# A minibinder against the phosphocarrier protein HPr

The target was the phosphocarrier protein HPr from Gemmataceae.

Target sequence: MNTGTPHEPYRRAAIIINPNGLHMRPATTFAQLAAGVASDIIVWHGEKRANGKSLWDLIGLCALRGTELIVEADGPDAEVVVGQLVAILASPGDPD

Starting binder sequence: MSSFFSNEYSFEQQAKKFIRVMFDKLEEYKKSPDKDPDDKEDLKRFIKANLKEFFDFFSKDADPEDQDAVETVKEIEKFILSEISD

Modelled complex:
Amino acid sequence: MNTGTPHEPYRRAAIIINPNGLHMRPATTFAQLAAGVASDIIVWHGEKRANGKSLWDLIGLCALRGTELIVEADGPDAEVVVGQLVAILASPGDPD
Amino acid sequence: MSSFFSNEYSFEQQAKKFIRVMFDKLEEYKKSPDKDPDDKEDLKRFIKANLKEFFDFFSKDADPEDQDAVETVKEIEKFILSEISD
């Protein structure tokens, strides 16, 4: 039994490959999913911290193609929700 | 994309947040060196995508009384597009 795990945030990296970066459409998809869970969701771009439930925090990260973001969740189902959130960030986006 | 935004902030508040972020990114674009054109082009794409999308997500939050704010956002979008022109 791992008694230390419930107090540690779950973290995974995602690389943005969308040519448009983390723009409003994928950021909205991310924020809507994050808003539906009880876990606190934090997204890191280097030292810059964003509330994963806030569209404007996410847009403000200005995560361009090639950017590494760290998705952090603390709460119930953190591993599952982080996996879903990373998948949104890693999406190639729509061809435009 | 309907109810997520309409319950928290007014259209005017959303427009102010959008404008602030877009001007911050415009300033970053203008500071980008020409020596790495792929990075500058990526920032341009990011800005353009957000300019195209604002009303897709927030037009339903605009009441008839928000028309001045709607027109302000449209004028600022025009300005930013001209500043990042090819």
């Amino acid at each position: 039994m791992n008694t230390g795990t419930p107090h540690e945030p779950y973290r995974r990296a995602a690389i943005i490959i969308n040519p448009n970066g983390l723009h409003m459409r994928p950021a909205t998809t991310f924020a809507q999913l994050a808003a539906g869970v009880a876990s606190d969701i934090i997204v890191w771009h280097g030292e810059k911290r964003a509330n994963g439930k806030s569209l404007w925090d996410l847009i403000g990260l200005c995560a361009l193609r090639g950017t590494e973001l760290i998705v952090e969740a603390d709460g119930p189902d953190a591993e599952v929700v982080v996996g879903q959130l990373v998948a949104i960030l890693a999406s190639p986006g729509d061809p435009d | 994309m309907s109810s997520f935004f309409s319950n928290e902030y007014s259209f005017e508040q959303q427009a102010k947040k959008f404008i602030r972020v877009m001007f911050d990114k415009l300033e970053e674009y203008k500071k980008s060196p020409d020596k790495d054109p792929d990075d500058k082009e990526d920032l341009k794409r990011f800005i353009k995508a957000n300019l195209k999308e604002f009303f897709d997500f927030f037009s339903k939050d605009a009441d008839p009384e928000d028309q001045d704010a709607v027109e302000t956002v449209k004028e600022i979008e025009k300005f930013i597009l001209s500043e990042i022109s090819d």

Every structure and binding effect described here was computed rather than measured.

## D42F/F46Y

The binder bearing D42F/F46Y was predicted to engage the target less tightly than the starting design, the initial baseline. In binder helix 2, F42 still lay against target R65 but lost the aspartate's salt bridge to it and its packing on L64. Y46 exchanged packing on target I59 for a hydrogen bond to its backbone. A hydroxyl may be costly in this largely nonpolar site, although neither substitution was tested alone.

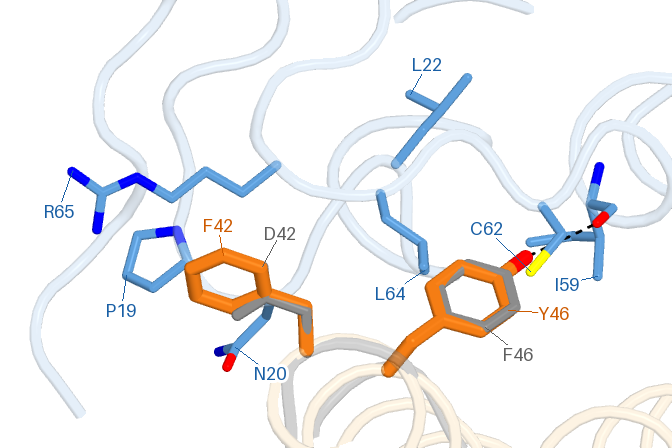
F46Y and D42F beside target L22, I59, L64 and R65, with old side chains gray, new ones orange and target residues blue. The close-ups each come from a single predicted structure, whose polar contacts are dashed; the text goes by what most predictions agree on, which may be fewer bonds.

## F4E/D42Y

The F4E/D42Y variant was modelled to associate about as readily as the baseline and was not retained. The binder's loop residue F4 had rested on target Q32 and A35, whereas E4 only grazed Q32. Y42 preserved packing on target L64 and R65 and replaced the salt bridge with a hydrogen bond, suggesting that the charge pair was dispensable.

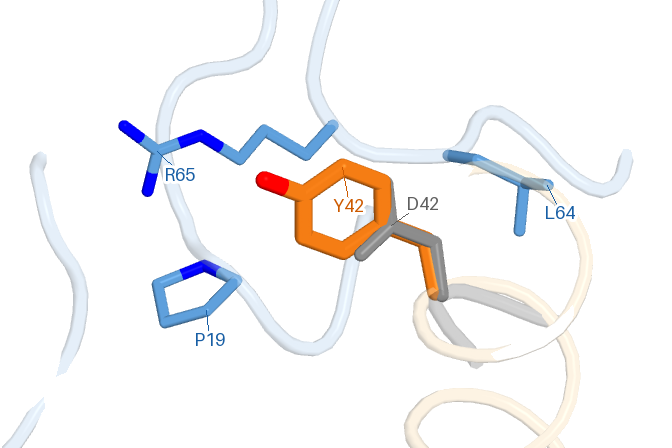
D42Y near target P19, L64 and R65.

## D39N/E53K

The prediction classed D39N/E53K as strongly affinity-reducing. Binder position 39, in helix 2, merely brushed target L64 before and after. E53 had hydrogen-bonded to target H23 and the backbone of M24 and R25. Lysine, which cannot accept such bonds, lost them and brought a positive charge near target R25. This probably outweighed its new salt bridge to target D96.

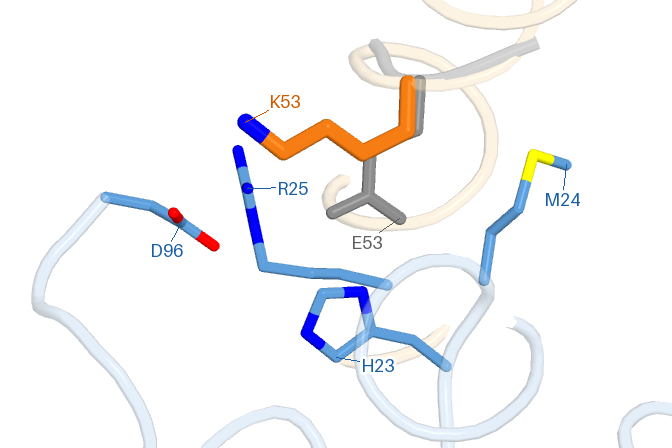
E53K with target H23, M24, R25 and D96.

## K17A/L43I

With K17A/L43I, the binder was expected to hold the target less tightly than the baseline did. In helix 1, A17 kept the lysine's contact with target W56. In helix 2, I43 scarcely reached target L64, on which leucine had packed, and binder F46 lost contact with target I59. The β-branched isoleucine may have fitted poorly, but its effect was not isolated.

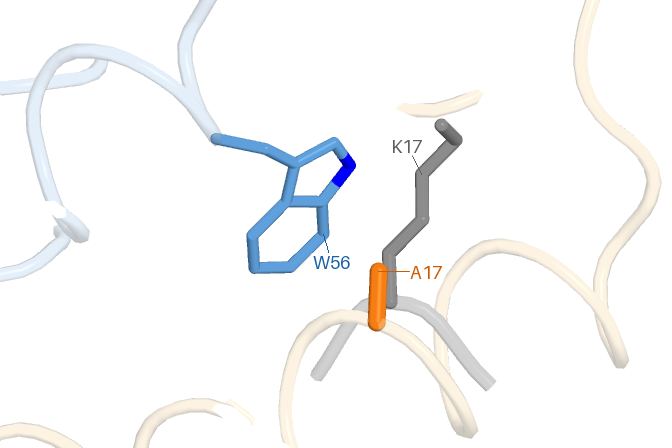
K17A beside target W56.

## F46I/E53I/F58L

The F46I/E53I/F58L variant was predicted to associate far less readily than the baseline. No reliable binding arrangement emerged, so its contacts could not be read. The substitutions removed from helix 2 the ring lying among target L22, H23, I59, C62 and L64, the carboxylate bonded to H23–R25, and the ring against L55 and W56. Together these losses plausibly left too little to anchor the helix.

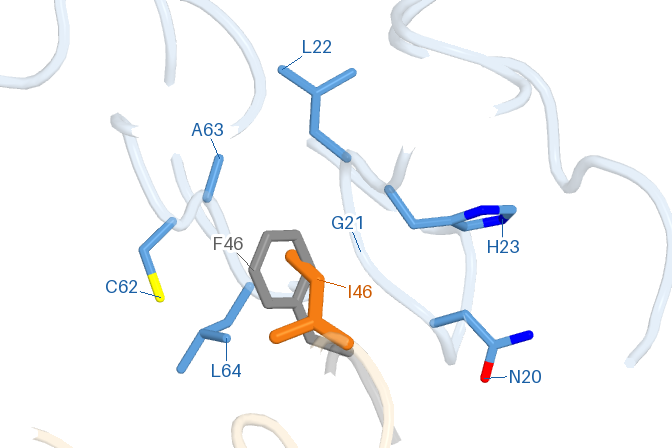
F46I with target L22, H23, C62 and L64.

## F4T/K17Y/A49T

F4T/K17Y/A49T was computed to be strongly affinity-reducing. T4 surrendered most of the loop phenylalanine's contact. Y17 added a hydrogen bond to the backbone of target W56, and T49, in helix 2, added one to target N20, while binder F46 lost its packing on target H23. Threonine may have crowded a site suited to alanine, but the contacts did not clearly explain so large a decline.

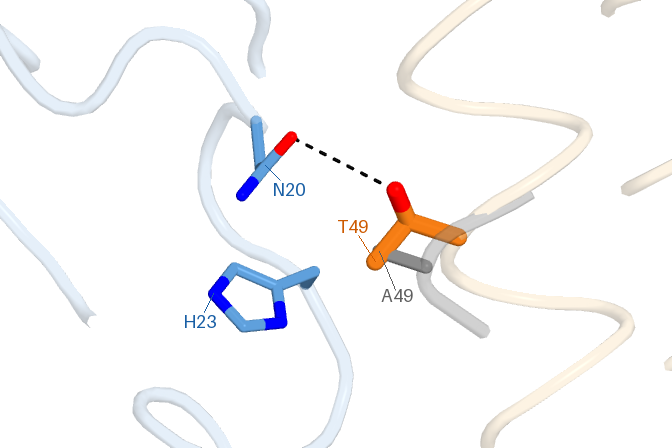
A49T beside target N20 and H23.

## V21H/E28M

The binder bearing V21H/E28M was predicted to engage the target more tightly than the baseline, and both helix 1 substitutions were carried forward. V21 had packed only on target I59, whereas the larger histidine ring also reached W56. M28, like the glutamate before it, only skimmed target C62. Elsewhere, binder E53 gained a salt bridge to target R25, while binder F46 and N50 lost contact with target I59. Better coverage of the tryptophan may have helped, as may removing a charge near C62.

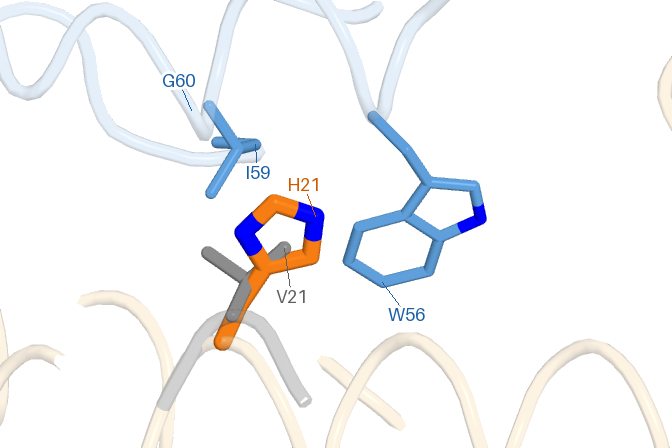
V21H with target W56, I59 and G60.

## F4V/I19A/K44R

The F4V/I19A/K44R variant was modelled to associate less readily than the new baseline. V4 settled against target Q32, whereas F4 by now only grazed A35. Binder positions 19 and 44 made no lasting target contact in either form. The contacts did not explain the loss, though shortening I19 might have weakened the binder's own packing.

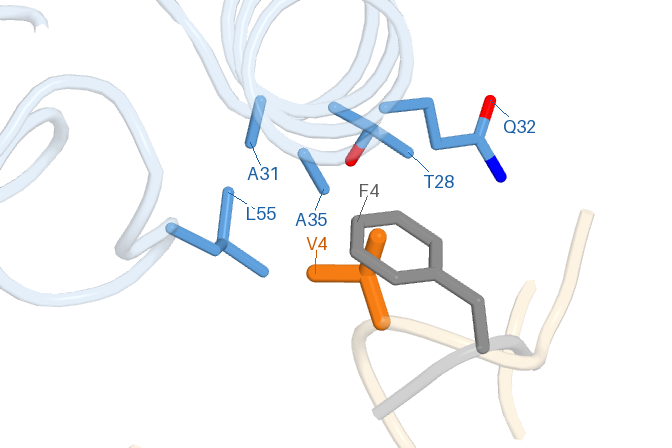
F4V near target T28, Q32, A35 and L55.

## K52Q/F54Y/F58Y

The prediction classed K52Q/F54Y/F58Y, all in helix 2, as strongly affinity-reducing. Position 52 stayed off the interface. Y54 lay against target M24 instead of W56, and Y58 lost the phenylalanine's hold on target L55 and W56. The hydrogen bond from binder Q14 to W56 also disappeared, as did the salt bridge from binder E53 to target R25. The added hydroxyls probably suited this hydrophobic surface poorly.

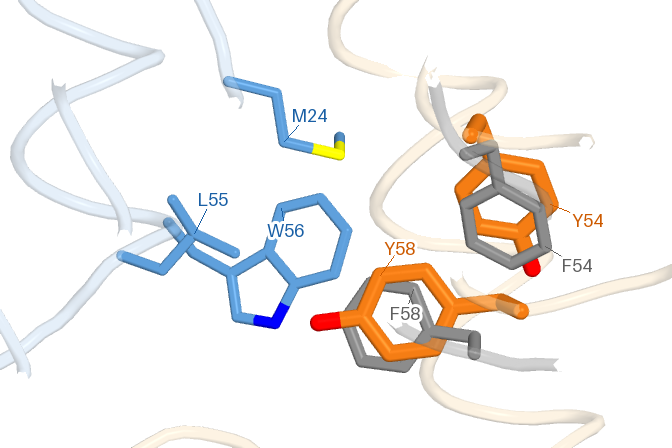
F54Y and F58Y with target M24, L55 and W56.

## S2Y/L43M

With S2Y/L43M, the binder was expected to hold the target about as tightly as the baseline, which remained in place. In the loop, Y2 lost the serine's glancing contact with target Q32. The flexible, nonpolar M43 maintained packing on target L64 and extended to C62, apparently an adequate replacement for leucine without an evident advantage.

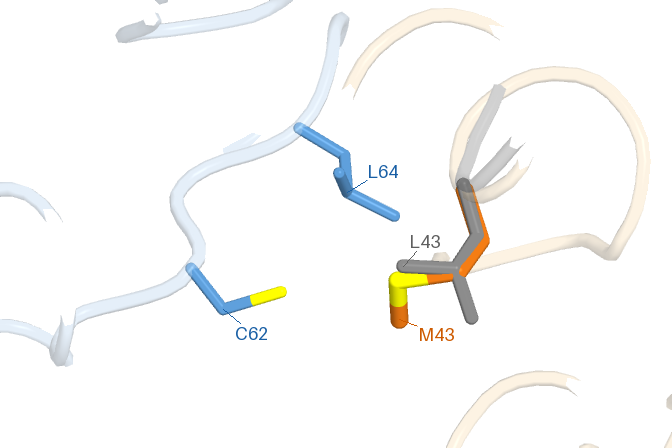
L43M beside target C62 and L64.

## F18E/K25R

The F18E/K25R variant was predicted to associate far less readily than the baseline. In helix 1, F18 had spanned target M24 and W56, but E18 touched only W56. Binder R25 kept the lysine's contact with target C62. The binder shifted, bringing its F11 onto M24 and W56 and breaking its Q14 hydrogen bond. The cost of desolvating a carboxylate against this nonpolar patch was the likelier cause.

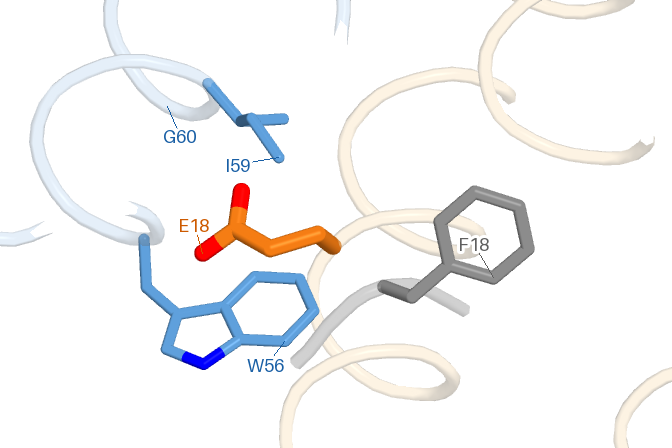
F18E near target W56, I59 and G60, with the old binder superimposed on the new pose.

## H21Y/D39Q/F46A

H21Y/D39Q/F46A was computed to be strongly affinity-reducing. Y21 retained contact with target I59 but lost W56, and position 39 remained peripheral. Where F46 had nestled among target L22, H23, C62 and L64, alanine only brushed N20 and L64. Vacating that site probably mattered most, although Y21 could have contributed.

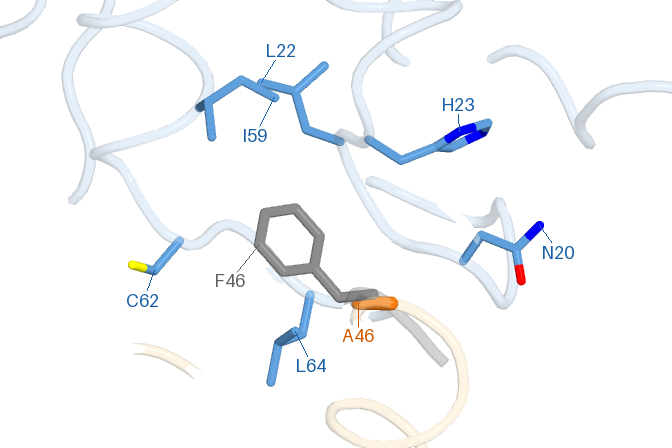
F46A among target N20, L22, H23, C62 and L64.

## F57D/F58I

The binder bearing F57D/F58I was predicted to engage the target less tightly than the baseline. In helix 2, D57 traded packing on target M24, R25 and T28 for a salt bridge to R25, while binder E53 lost its own bridge to that arginine. I58 left target L55 and W56 and hardly reached M24. The variant thus seemed to relocate a charge pair while sacrificing nonpolar contact.

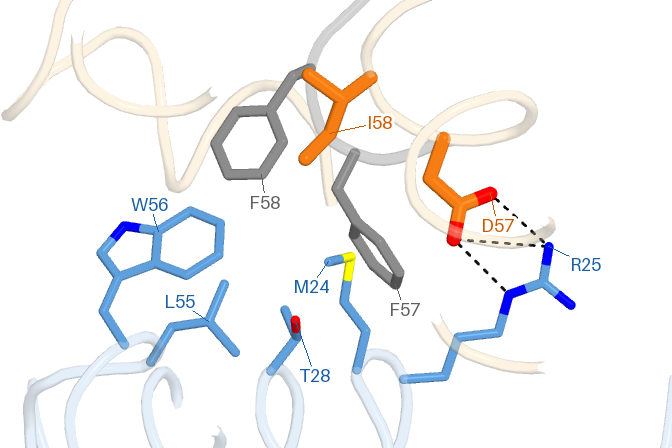
F57D and F58I with target M24, R25, T28, L55 and W56.

## F18L/F46G

The F18L/F46G variant was modelled to associate far less readily than the baseline, and it could not be placed on the target with confidence. It lacked both the ring spanning target M24 and W56 and the ring seated beside L22 and L64. Glycine may also have destabilized helix 2, but no contacts were available to apportion the loss.

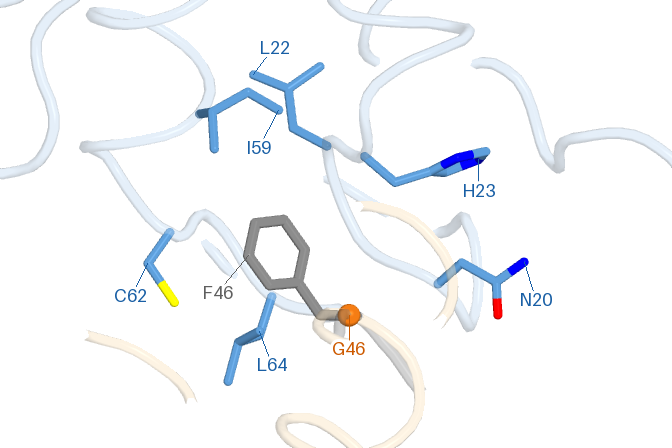
F46G near target L22, H23, C62 and L64, with the variant superimposed on the earlier design's pose.

## F4V/K17Q/F57I

The prediction classed F4V/K17Q/F57I as affinity-enhancing, and this variant became the baseline. V4 lightly touched target Q32, and Q17 preserved packing on target W56 without the lysine's charge. I57 kept contact with target M24 but released R25 and T28, while binder N50 and F58 gained packing on M24. The smaller side chain may have let helix 2 settle around the methionine. No substitution could be credited alone, and F4V had also appeared in a variant that fared worse.

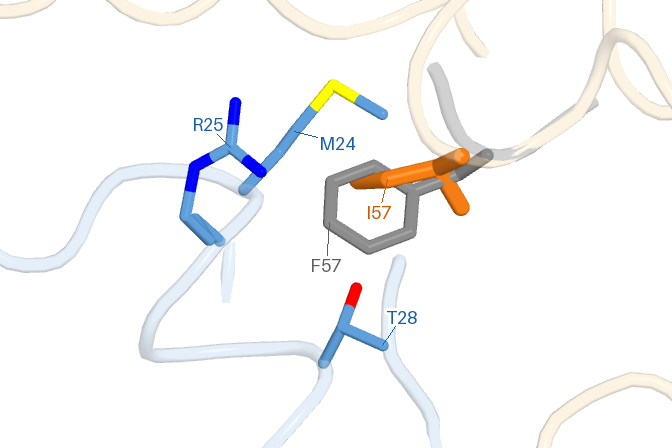
F57I beside target M24, R25 and T28.

## S2P/Q17L/K25F

With S2P/Q17L/K25F, the binder was expected to hold the target about as tightly as the baseline, and the substitutions were not kept. Loop position 2 stayed clear of the target, and L17 lay on target W56 as glutamine had. F25 added target I59 to the lysine's contact with C62, suggesting that extra nonpolar surface along this part of helix 1 offered little.

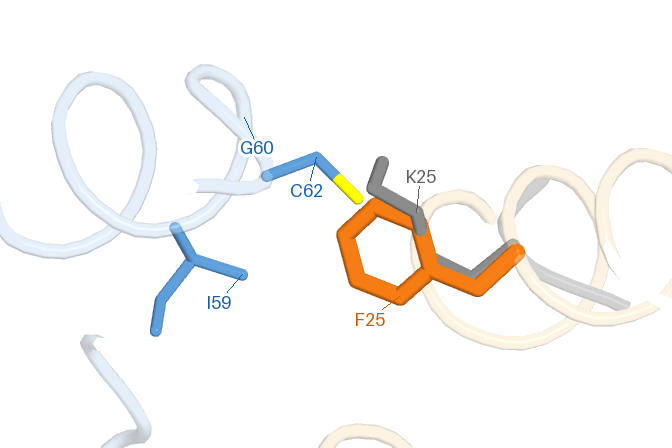
K25F with target I59, G60 and C62.

## The resulting design and what HPr favored

The best design carried F4V/K17Q/V21H/E28M/F57I. It was predicted to bind far better than the starting design, with a confidently modelled interface.

Final binder sequence: MSSVFSNEYSFEQQAKQFIRHMFDKLEMYKKSPDKDPDDKEDLKRFIKANLKEFFDIFSKDADPEDQDAVETVKEIEKFILSEISD

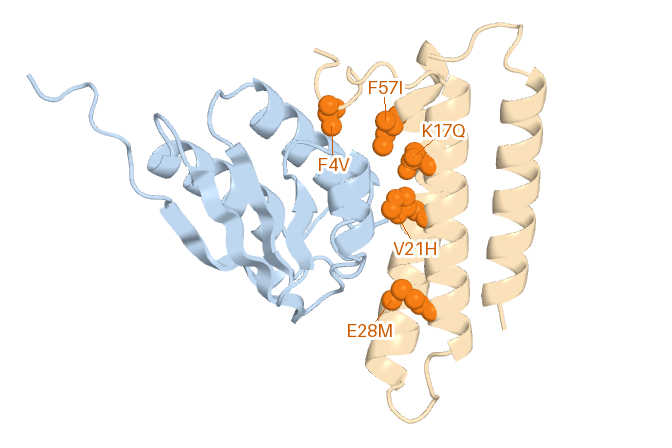
The whole final complex, with the target pale blue, the binder pale orange and side chains that differ from the start as orange spheres.

The predictions favored phenylalanine at binder position 46, against target L22, H23, C62 and L64, and at positions 18, 54 and 58, over the surface formed by target M24, L55 and W56. They also favored glutamate at 53, hydrogen-bonded to target H23 and the adjoining backbone and paired with R25, which binder D56 also bridged in the final design.

Around this core, the preferred binder had histidine at 21 against target W56 and I59, isoleucine at 57 against M24, a small residue at 49, and leucine or methionine at 43. Binder positions 2, 4, 17, 25 and 42 each tolerated some change.

The predictions disfavored variants that shrank or hydroxylated the core phenylalanines, placed an acid at 18, or reversed the charge at 53, and new hydrogen bonds or salt bridges did not rescue them. Because substitutions always came in groups, these preferences for individual positions remained inferences.